# Nanobody contacts on an IrrE N-terminal-like domain

The surface covered by this nanobody lay toward the C-terminal end of its target, an IrrE N-terminal-like domain-containing protein from Pseudomonadota. It combined helical side chains, a short loop and the tail of the chain into a largely hydrophobic patch that also carried a lysine and an arginine.

Target sequence: MSQAKQLLERHWNGRLPVDPKAIAEKAGVRVIADGSLAVQGLSGMFDIEDGTPTIRYNPNEPRARQRFTIGHEIGHFVLDHGRAYRDPVANFSARSFNPVEAAANRFAACLLMPADAIEDAIKESSNPTVSGLAEAFGVSELAMKYRLINLGWLRG

Starting nanobody: QVQLQESGGGLVQPGGSLRLSCAASGRTSSDRFMGWFRQAPGKGREFVASIGLLIVFTDYTDSVKGRFTISRDNAKNTMYLQMNNLKPEDTATYYCARFRPDPGNPGGYTESHWGQGTQVTVSS

The target's helices supplied Ile122, Val130, Lys145 and Leu148 to Leu151, its short loop included Asn127 to Thr129, and its tail ran from Gly152 to Gly156. The nanobody's CDR2 reached all three parts, while CDR1, CDR3 and the framework residues Phe47 and Ser50 met the tail. Numbering is sequential along each chain and follows no antibody scheme.

All structures and effects on binding were a prediction model's guesses, presumably reasonable but never measured. Each step altered the working design, the best one found up to that point.

## CDR2 and CDR1 over the hydrophobic patch

The first step put threonine in place of the binder's Ile55, and predicted affinity was far lower. This CDR2 isoleucine had nestled among the target's Ile122, Leu148, Trp153 and Leu154, whereas the variant could not be placed reliably. Threonine keeps the branched shape but is smaller and carries a hydroxyl, which probably suited such greasy surroundings poorly.

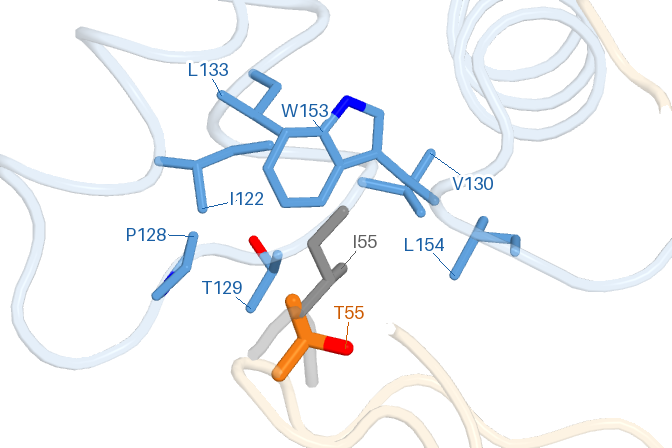
Threonine (orange) in place of binder Ile55 (gray), laid onto the earlier design's pose, with target residues including Ile122, Trp153 and Leu154 in blue. In every panel, a dashed line is a polar contact in that particular model; the text goes by what most predictions agree on, which may be fewer bonds.

Methionine in place of the binder's Phe33, together with histidine in place of its Leu54, was predicted to impair binding severely. Phe33 in CDR1 had rested against the target's Leu154 and Arg155, and Leu54 in CDR2 against Ile122 and Trp153. No trustworthy arrangement emerged for the variant. A polar histidine may have been unwelcome on that hydrophobic surface, but the effects of the two substitutions could not be separated.

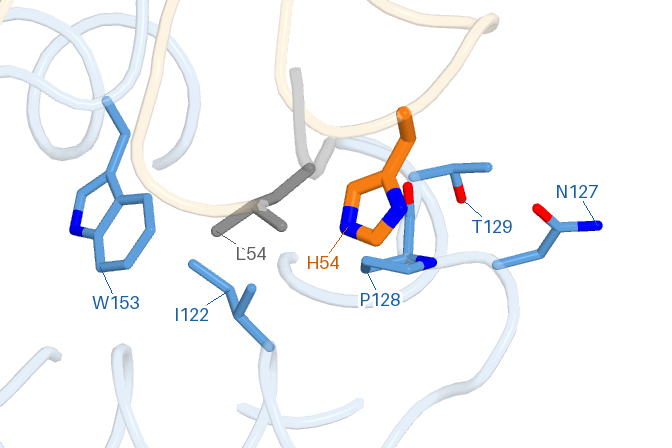
Histidine in place of binder Leu54, laid onto the earlier design's pose near target Ile122, Pro128 and Trp153.

With threonine in place of the binder's Phe57, predicted affinity was much lower. The CDR2 ring had lain against the target's Lys145 and Leu154, and without it the modelled complex was uncertain. Threonine was plausibly too short to cover the leucine and the hydrocarbon stem of the lysine.

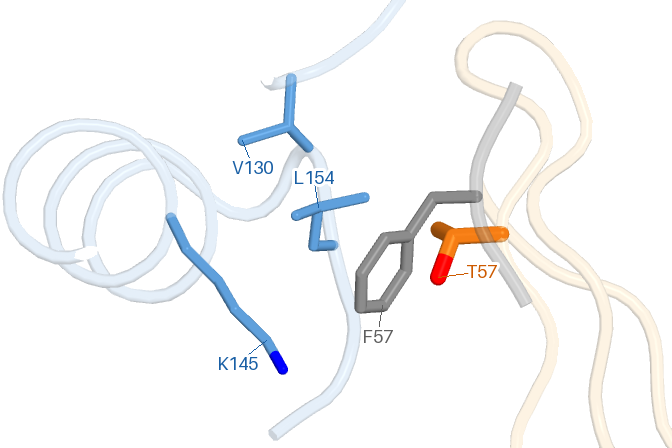
Threonine in place of binder Phe57, with target Val130, Lys145 and Leu154.

## Along the target's tail

Isoleucine in place of the binder's Phe33 gave far lower predicted affinity. The phenylalanine had offered a flat face to the target's Leu154 and Arg155, while the variant had no dependable position. Isoleucine is also hydrophobic, so shape or reach seemed to matter: it is shorter and branches close to the backbone.

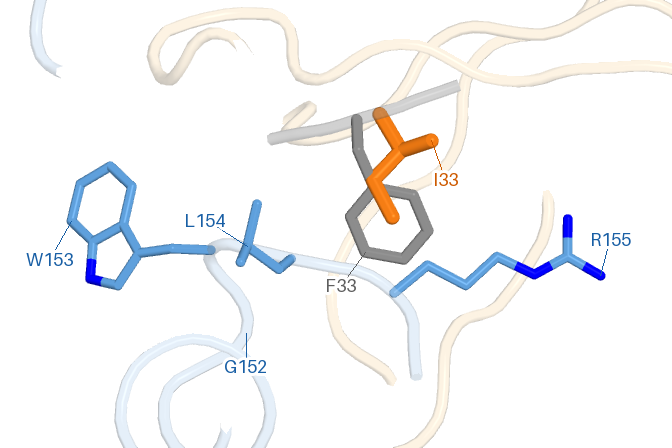
Isoleucine in place of binder Phe33, beside target Gly152, Trp153, Leu154 and Arg155.

Leucine in place of the same Phe33 was also predicted to impair binding greatly. Moving the branch one carbon outward did not restore a credible fit against the target's Leu154 and Arg155. Both branched side chains may have lacked the length to follow the tail.

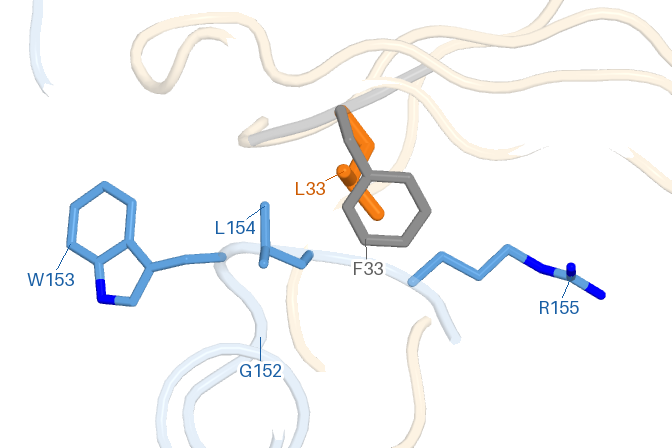
Leucine in place of binder Phe33, with the target's tail from Gly152 to Arg155.

The next step placed phenylalanine in place of the binder's Tyr109, and predicted affinity was far lower. This CDR3 tyrosine had leaned on the target's Arg155, and removing just its hydroxyl left the complex poorly defined. The position may have preferred a polar group, although no hydrogen bond had been modelled there and the contacts did not explain so large a loss.

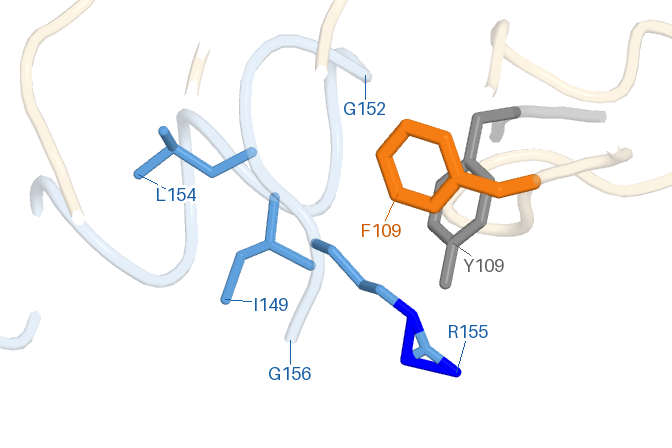
Phenylalanine in place of binder Tyr109, near target Ile149, Leu154, Arg155 and Gly156.

Methionine in place of the binder's Arg32 was predicted to impair binding sharply. The CDR1 arginine had run alongside the target's Gly152 and Trp153; where the methionine would sit was unclear. Methionine is long and flexible too, which suggested that arginine's charged, hydrogen-bonding tip mattered. The starting nanobody remained the working design.

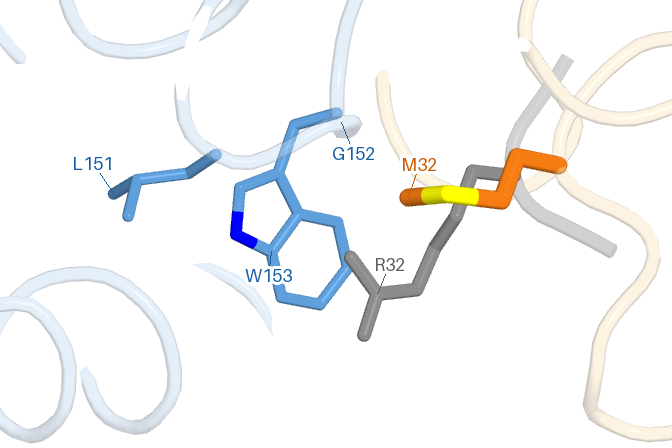
Methionine in place of binder Arg32, with target Leu151, Gly152 and Trp153.

## Around the target's Lys145 and Trp153

With tyrosine in place of the binder's Phe57, predicted affinity was higher. The ring kept its contacts with the target's Lys145 and Leu154, and the residue now also formed a hydrogen bond to Lys145. Unlike threonine, tyrosine offered a hydroxyl while preserving the aromatic surface, a likely advantage beside a lysine with its nonpolar stem and charged end. Tyr57 entered the working design.

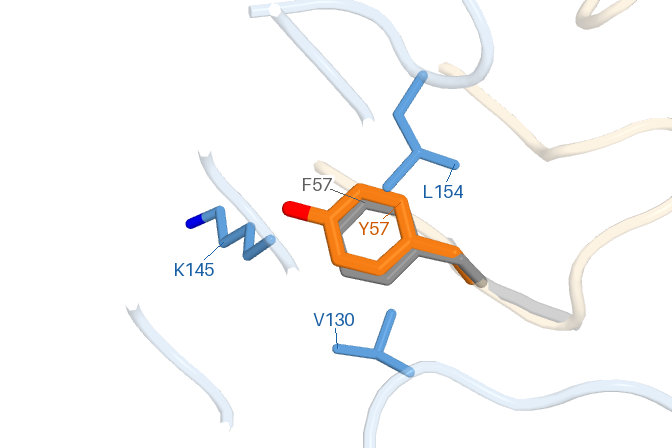
Tyrosine in place of binder Phe57, with target Val130, Lys145 and Leu154.

Tyrosine in place of the binder's Arg32 made predicted affinity far lower. In the working design, the arginine touched the target's Trp153 and formed a hydrogen bond to the backbone of Leu151. The variant gave no reliable complex, perhaps because a rigid ring could not present a donor to that backbone as the flexible arginine had.

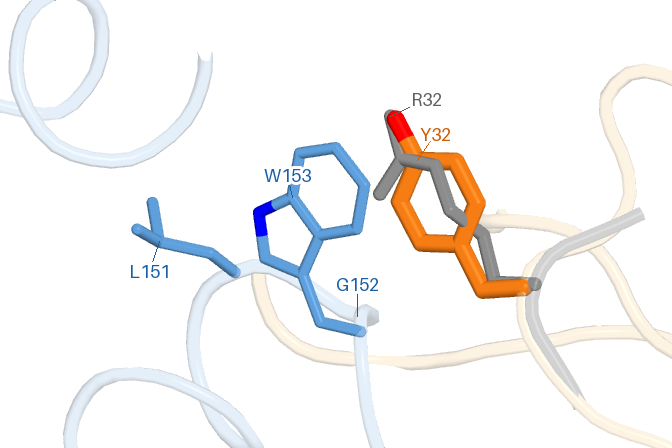
Tyrosine in place of binder Arg32, beside target Leu151, Gly152 and Trp153.

One step combined tyrosine in place of the binder's Leu54 with isoleucine in place of its Thr110, and predicted affinity was about the same. Tyr54 met the target's Ile122 and Trp153 as leucine had, while position 110 in CDR3 had no lasting contact before or after. Elsewhere, the binder's Pro101 reached target Gly152 and its Tyr109 gained a hydrogen bond to target Arg155, but Arg32 lost its bond to the target's Leu151 backbone. These shifts may have offset each other, and neither substitution was kept.

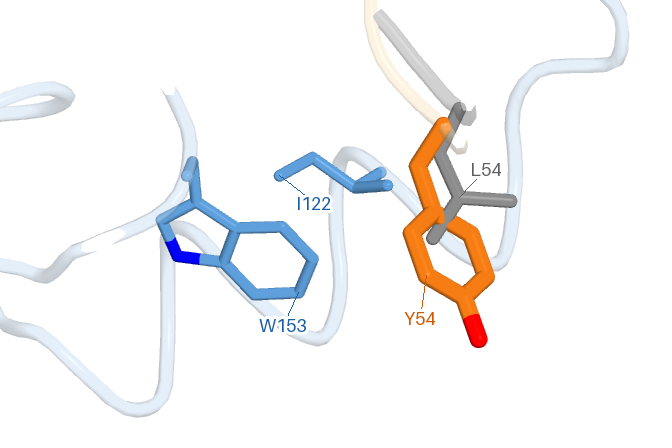
Tyrosine in place of binder Leu54, with target Ile122 and Trp153.

Taken alone, isoleucine in place of the binder's Thr110 left predicted binding essentially unchanged. Neither side chain engaged the target consistently, so the added hydrophobic surface apparently had nothing to cover. Threonine stayed.

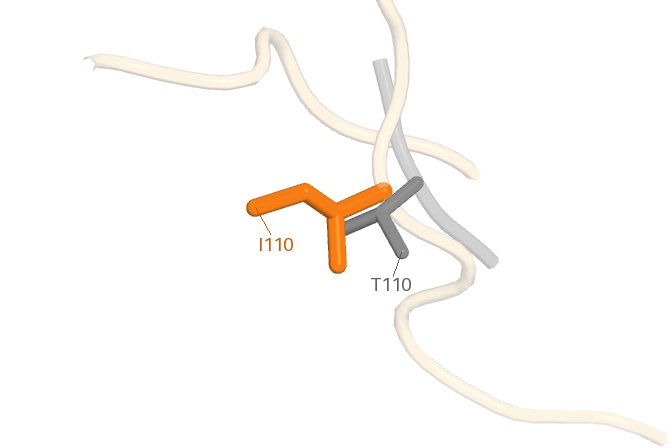
Isoleucine in place of binder Thr110, with no target residue near enough to be drawn.

Methionine in place of the binder's Ile55 and glutamate in place of its Tyr57 were together predicted to impair binding heavily. Ile55 had been surrounded by the target's Ile122, Thr129, Leu148, Trp153 and Leu154, and Tyr57 had covered Lys145 and Leu154 while hydrogen bonding to the lysine. The variant's placement was too doubtful to read contacts from. Glutamate can pair with lysine, but any such attraction apparently failed to make up for losing the ring, reshaping position 55, or both.

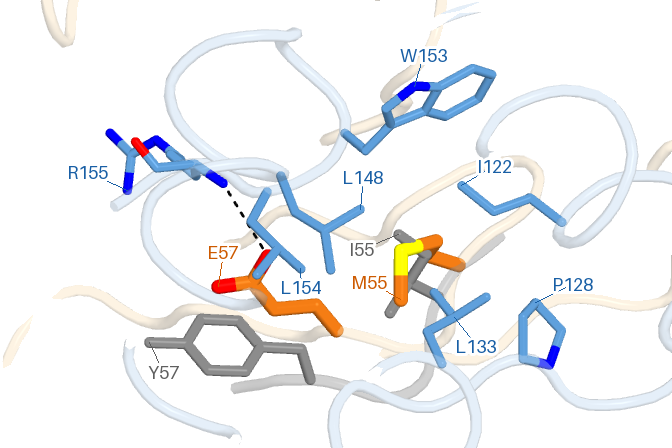
Methionine in place of binder Ile55 and glutamate in place of Tyr57, with target residues including Ile122, Leu148, Trp153 and Leu154.

Phenylalanine in place of the binder's Leu54 and glutamate in place of its Tyr109 were together predicted to improve binding. Phe54 retained the contacts with target Ile122 and Trp153, whereas Glu109 gave up the tyrosine's contact with target Arg155 and found no stable partner. The binder's Phe33 also reached target Gly152, and its Val56 left target Thr129.

A phenyl ring may have covered the tryptophan more fully, and glutamate kept position 109 polar while adding negative charge in the region of the target's arginine. No salt bridge was modelled, however, and neither substitution was tested alone. Both were carried forward.

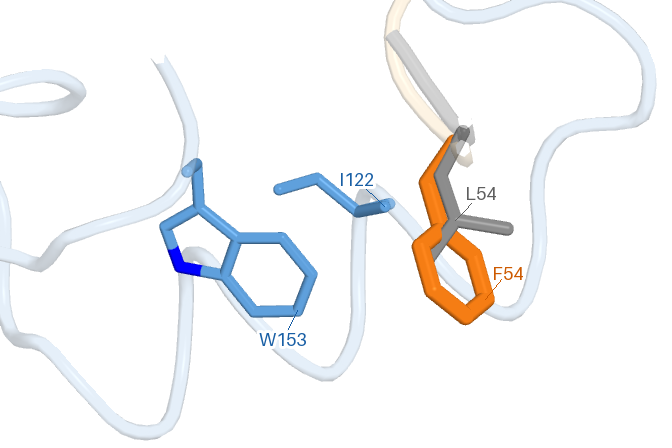
Phenylalanine in place of binder Leu54, with target Ile122 and Trp153.

## CDR1 and CDR3 near the target's Gly152

Isoleucine in place of the binder's Thr110 was tried on this new working design, with no appreciable change in predicted affinity. Threonine had only grazed the target's Gly152, and isoleucine settled against it. Glycine offers little surface to bury, which may be why the closer contact brought no clear gain. The substitution was not retained.

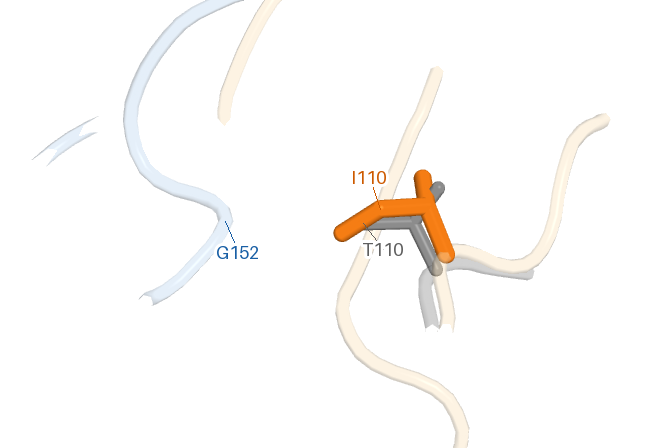
Isoleucine in place of binder Thr110, next to target Gly152.

With leucine in place of both Arg32 and Gly107 of the binder, predicted affinity was far lower. Arg32 had hydrogen bonded to the target's Leu151 backbone and lain along Gly152 and Trp153, while Gly107 in CDR3 had just brushed target Asn150. The variant had no well-defined binding mode. Leucine's side chain cannot make that bond, and replacing a glycine can strain a loop, so either substitution could have been responsible.

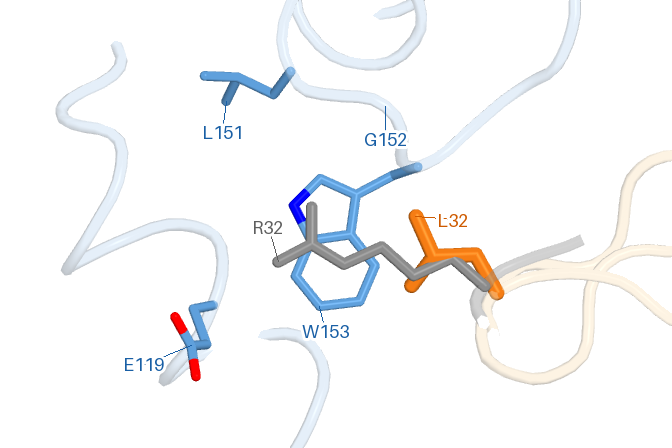
Leucine in place of binder Arg32, with target Glu119, Leu151, Gly152 and Trp153.

Methionine in place of the binder's Phe33, this time alone, gave higher predicted affinity and joined the working design. The ring had spanned the target's Gly152 to Arg155, whereas methionine touched only Leu154 and Arg155. Meanwhile the binder's Arg32 gained a hydrogen bond to the backbone of target Gly152, and its Val56 closed onto target Pro128 and Thr129. The binder's Ser50 lost contact with target Arg155, and its Tyr57 lost the hydrogen bond to target Lys145, so that bond appeared dispensable here.

Long and unbranched, methionine may have kept a reach that leucine and isoleucine lacked while letting its neighbours settle. Its earlier poor showing cast suspicion on the accompanying His54, although the rest of the binder had also changed since then.

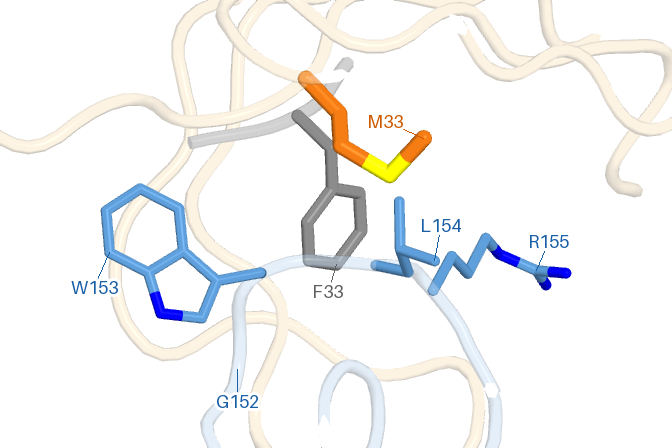
Methionine in place of binder Phe33, with target Gly152, Trp153, Leu154 and Arg155.

Valine in place of the binder's Arg32, combined with lysine in place of its Tyr57, was predicted to impair binding severely. Arg32 had bonded to the backbone of the target's Leu151 and Gly152, and Tyr57 had rested on target Lys145 and Leu154. The variant's contacts could not be assigned with confidence. Valine has no side-chain donor, and lysine would bring like charge toward Lys145, so both were plausible causes.

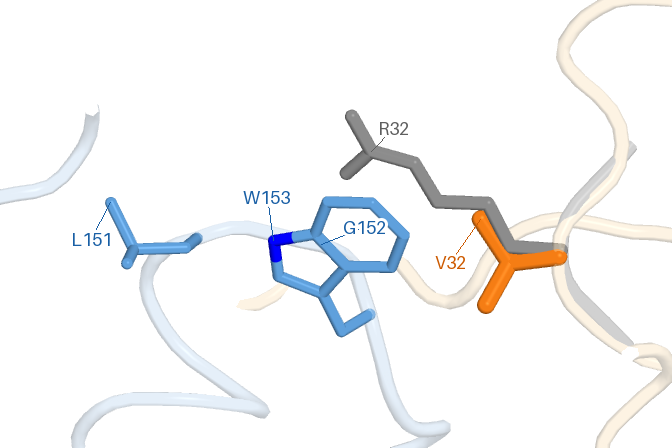
Valine in place of binder Arg32, laid onto the earlier design's pose beside target Leu151, Gly152 and Trp153.

Alanine in place of the binder's Pro103 left predicted affinity about level. The CDR3 proline had touched the target's Asn150 and Gly152, and alanine touched Leu151 instead. This looked like an even exchange of modest contacts, and proline stayed.

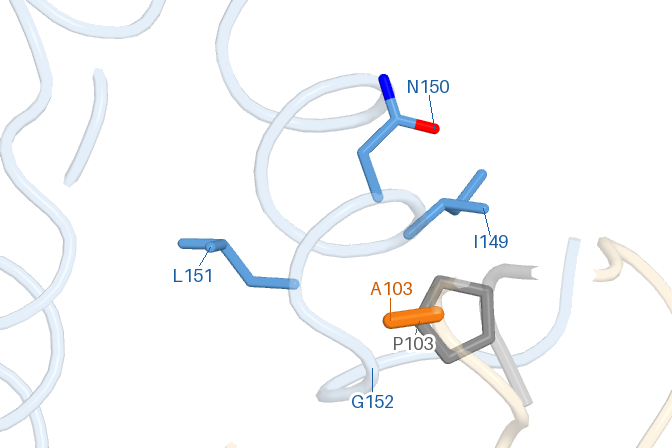
Alanine in place of binder Pro103, with target Ile149, Asn150, Leu151 and Gly152.

## The interface as a whole

The best design carried methionine in place of Phe33, phenylalanine in place of Leu54, tyrosine in place of Phe57 and glutamate in place of Tyr109. Its predicted affinity was far higher than the starting nanobody's, and its interface was modelled with confidence.

Final nanobody: QVQLQESGGGLVQPGGSLRLSCAASGRTSSDRMMGWFRQAPGKGREFVASIGLFIVYTDYTDSVKGRFTISRDNAKNTMYLQMNNLKPEDTATYYCARFRPDPGNPGGETESHWGQGTQVTVSS

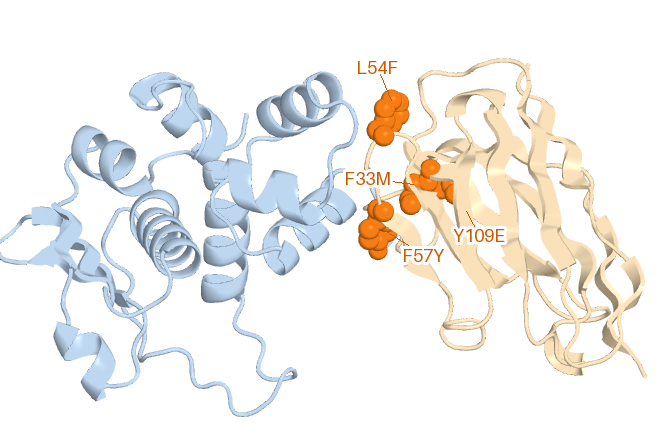
The whole final complex, with the target pale blue, the binder pale orange and the side chains that differ from the start as orange spheres.

The predictions favored a hydrophobic CDR2 on this target. The binder's Ile55 sat among target Ile122, Leu148, Trp153 and Leu154, flanked by a bulky nonpolar residue at position 54 and an aromatic ring, preferably tyrosine, at 57. Its Val56, never varied, made a backbone-to-backbone hydrogen bond with target Pro128.

Along the target's tail, they favored arginine at binder position 32 to bond with the backbone, and methionine or phenylalanine at 33 to reach target Leu154 and Arg155, with methionine ahead in the later design. The binder's Phe47, Phe99, Pro101 and Pro103 completed the cover of this region. Position 109 appeared to want a polar side chain, while the substitutions at 103 and 110 made little difference.

The predictions argued against threonine at binder positions 55 and 57, branched aliphatic residues at 33, and phenylalanine at 109. Every variant lacking Arg32 also fared far worse. Charged residues at 57, histidine at 54, methionine at 55 and leucine at 107 appeared only in unfavorable pairs, so the case against each was less certain.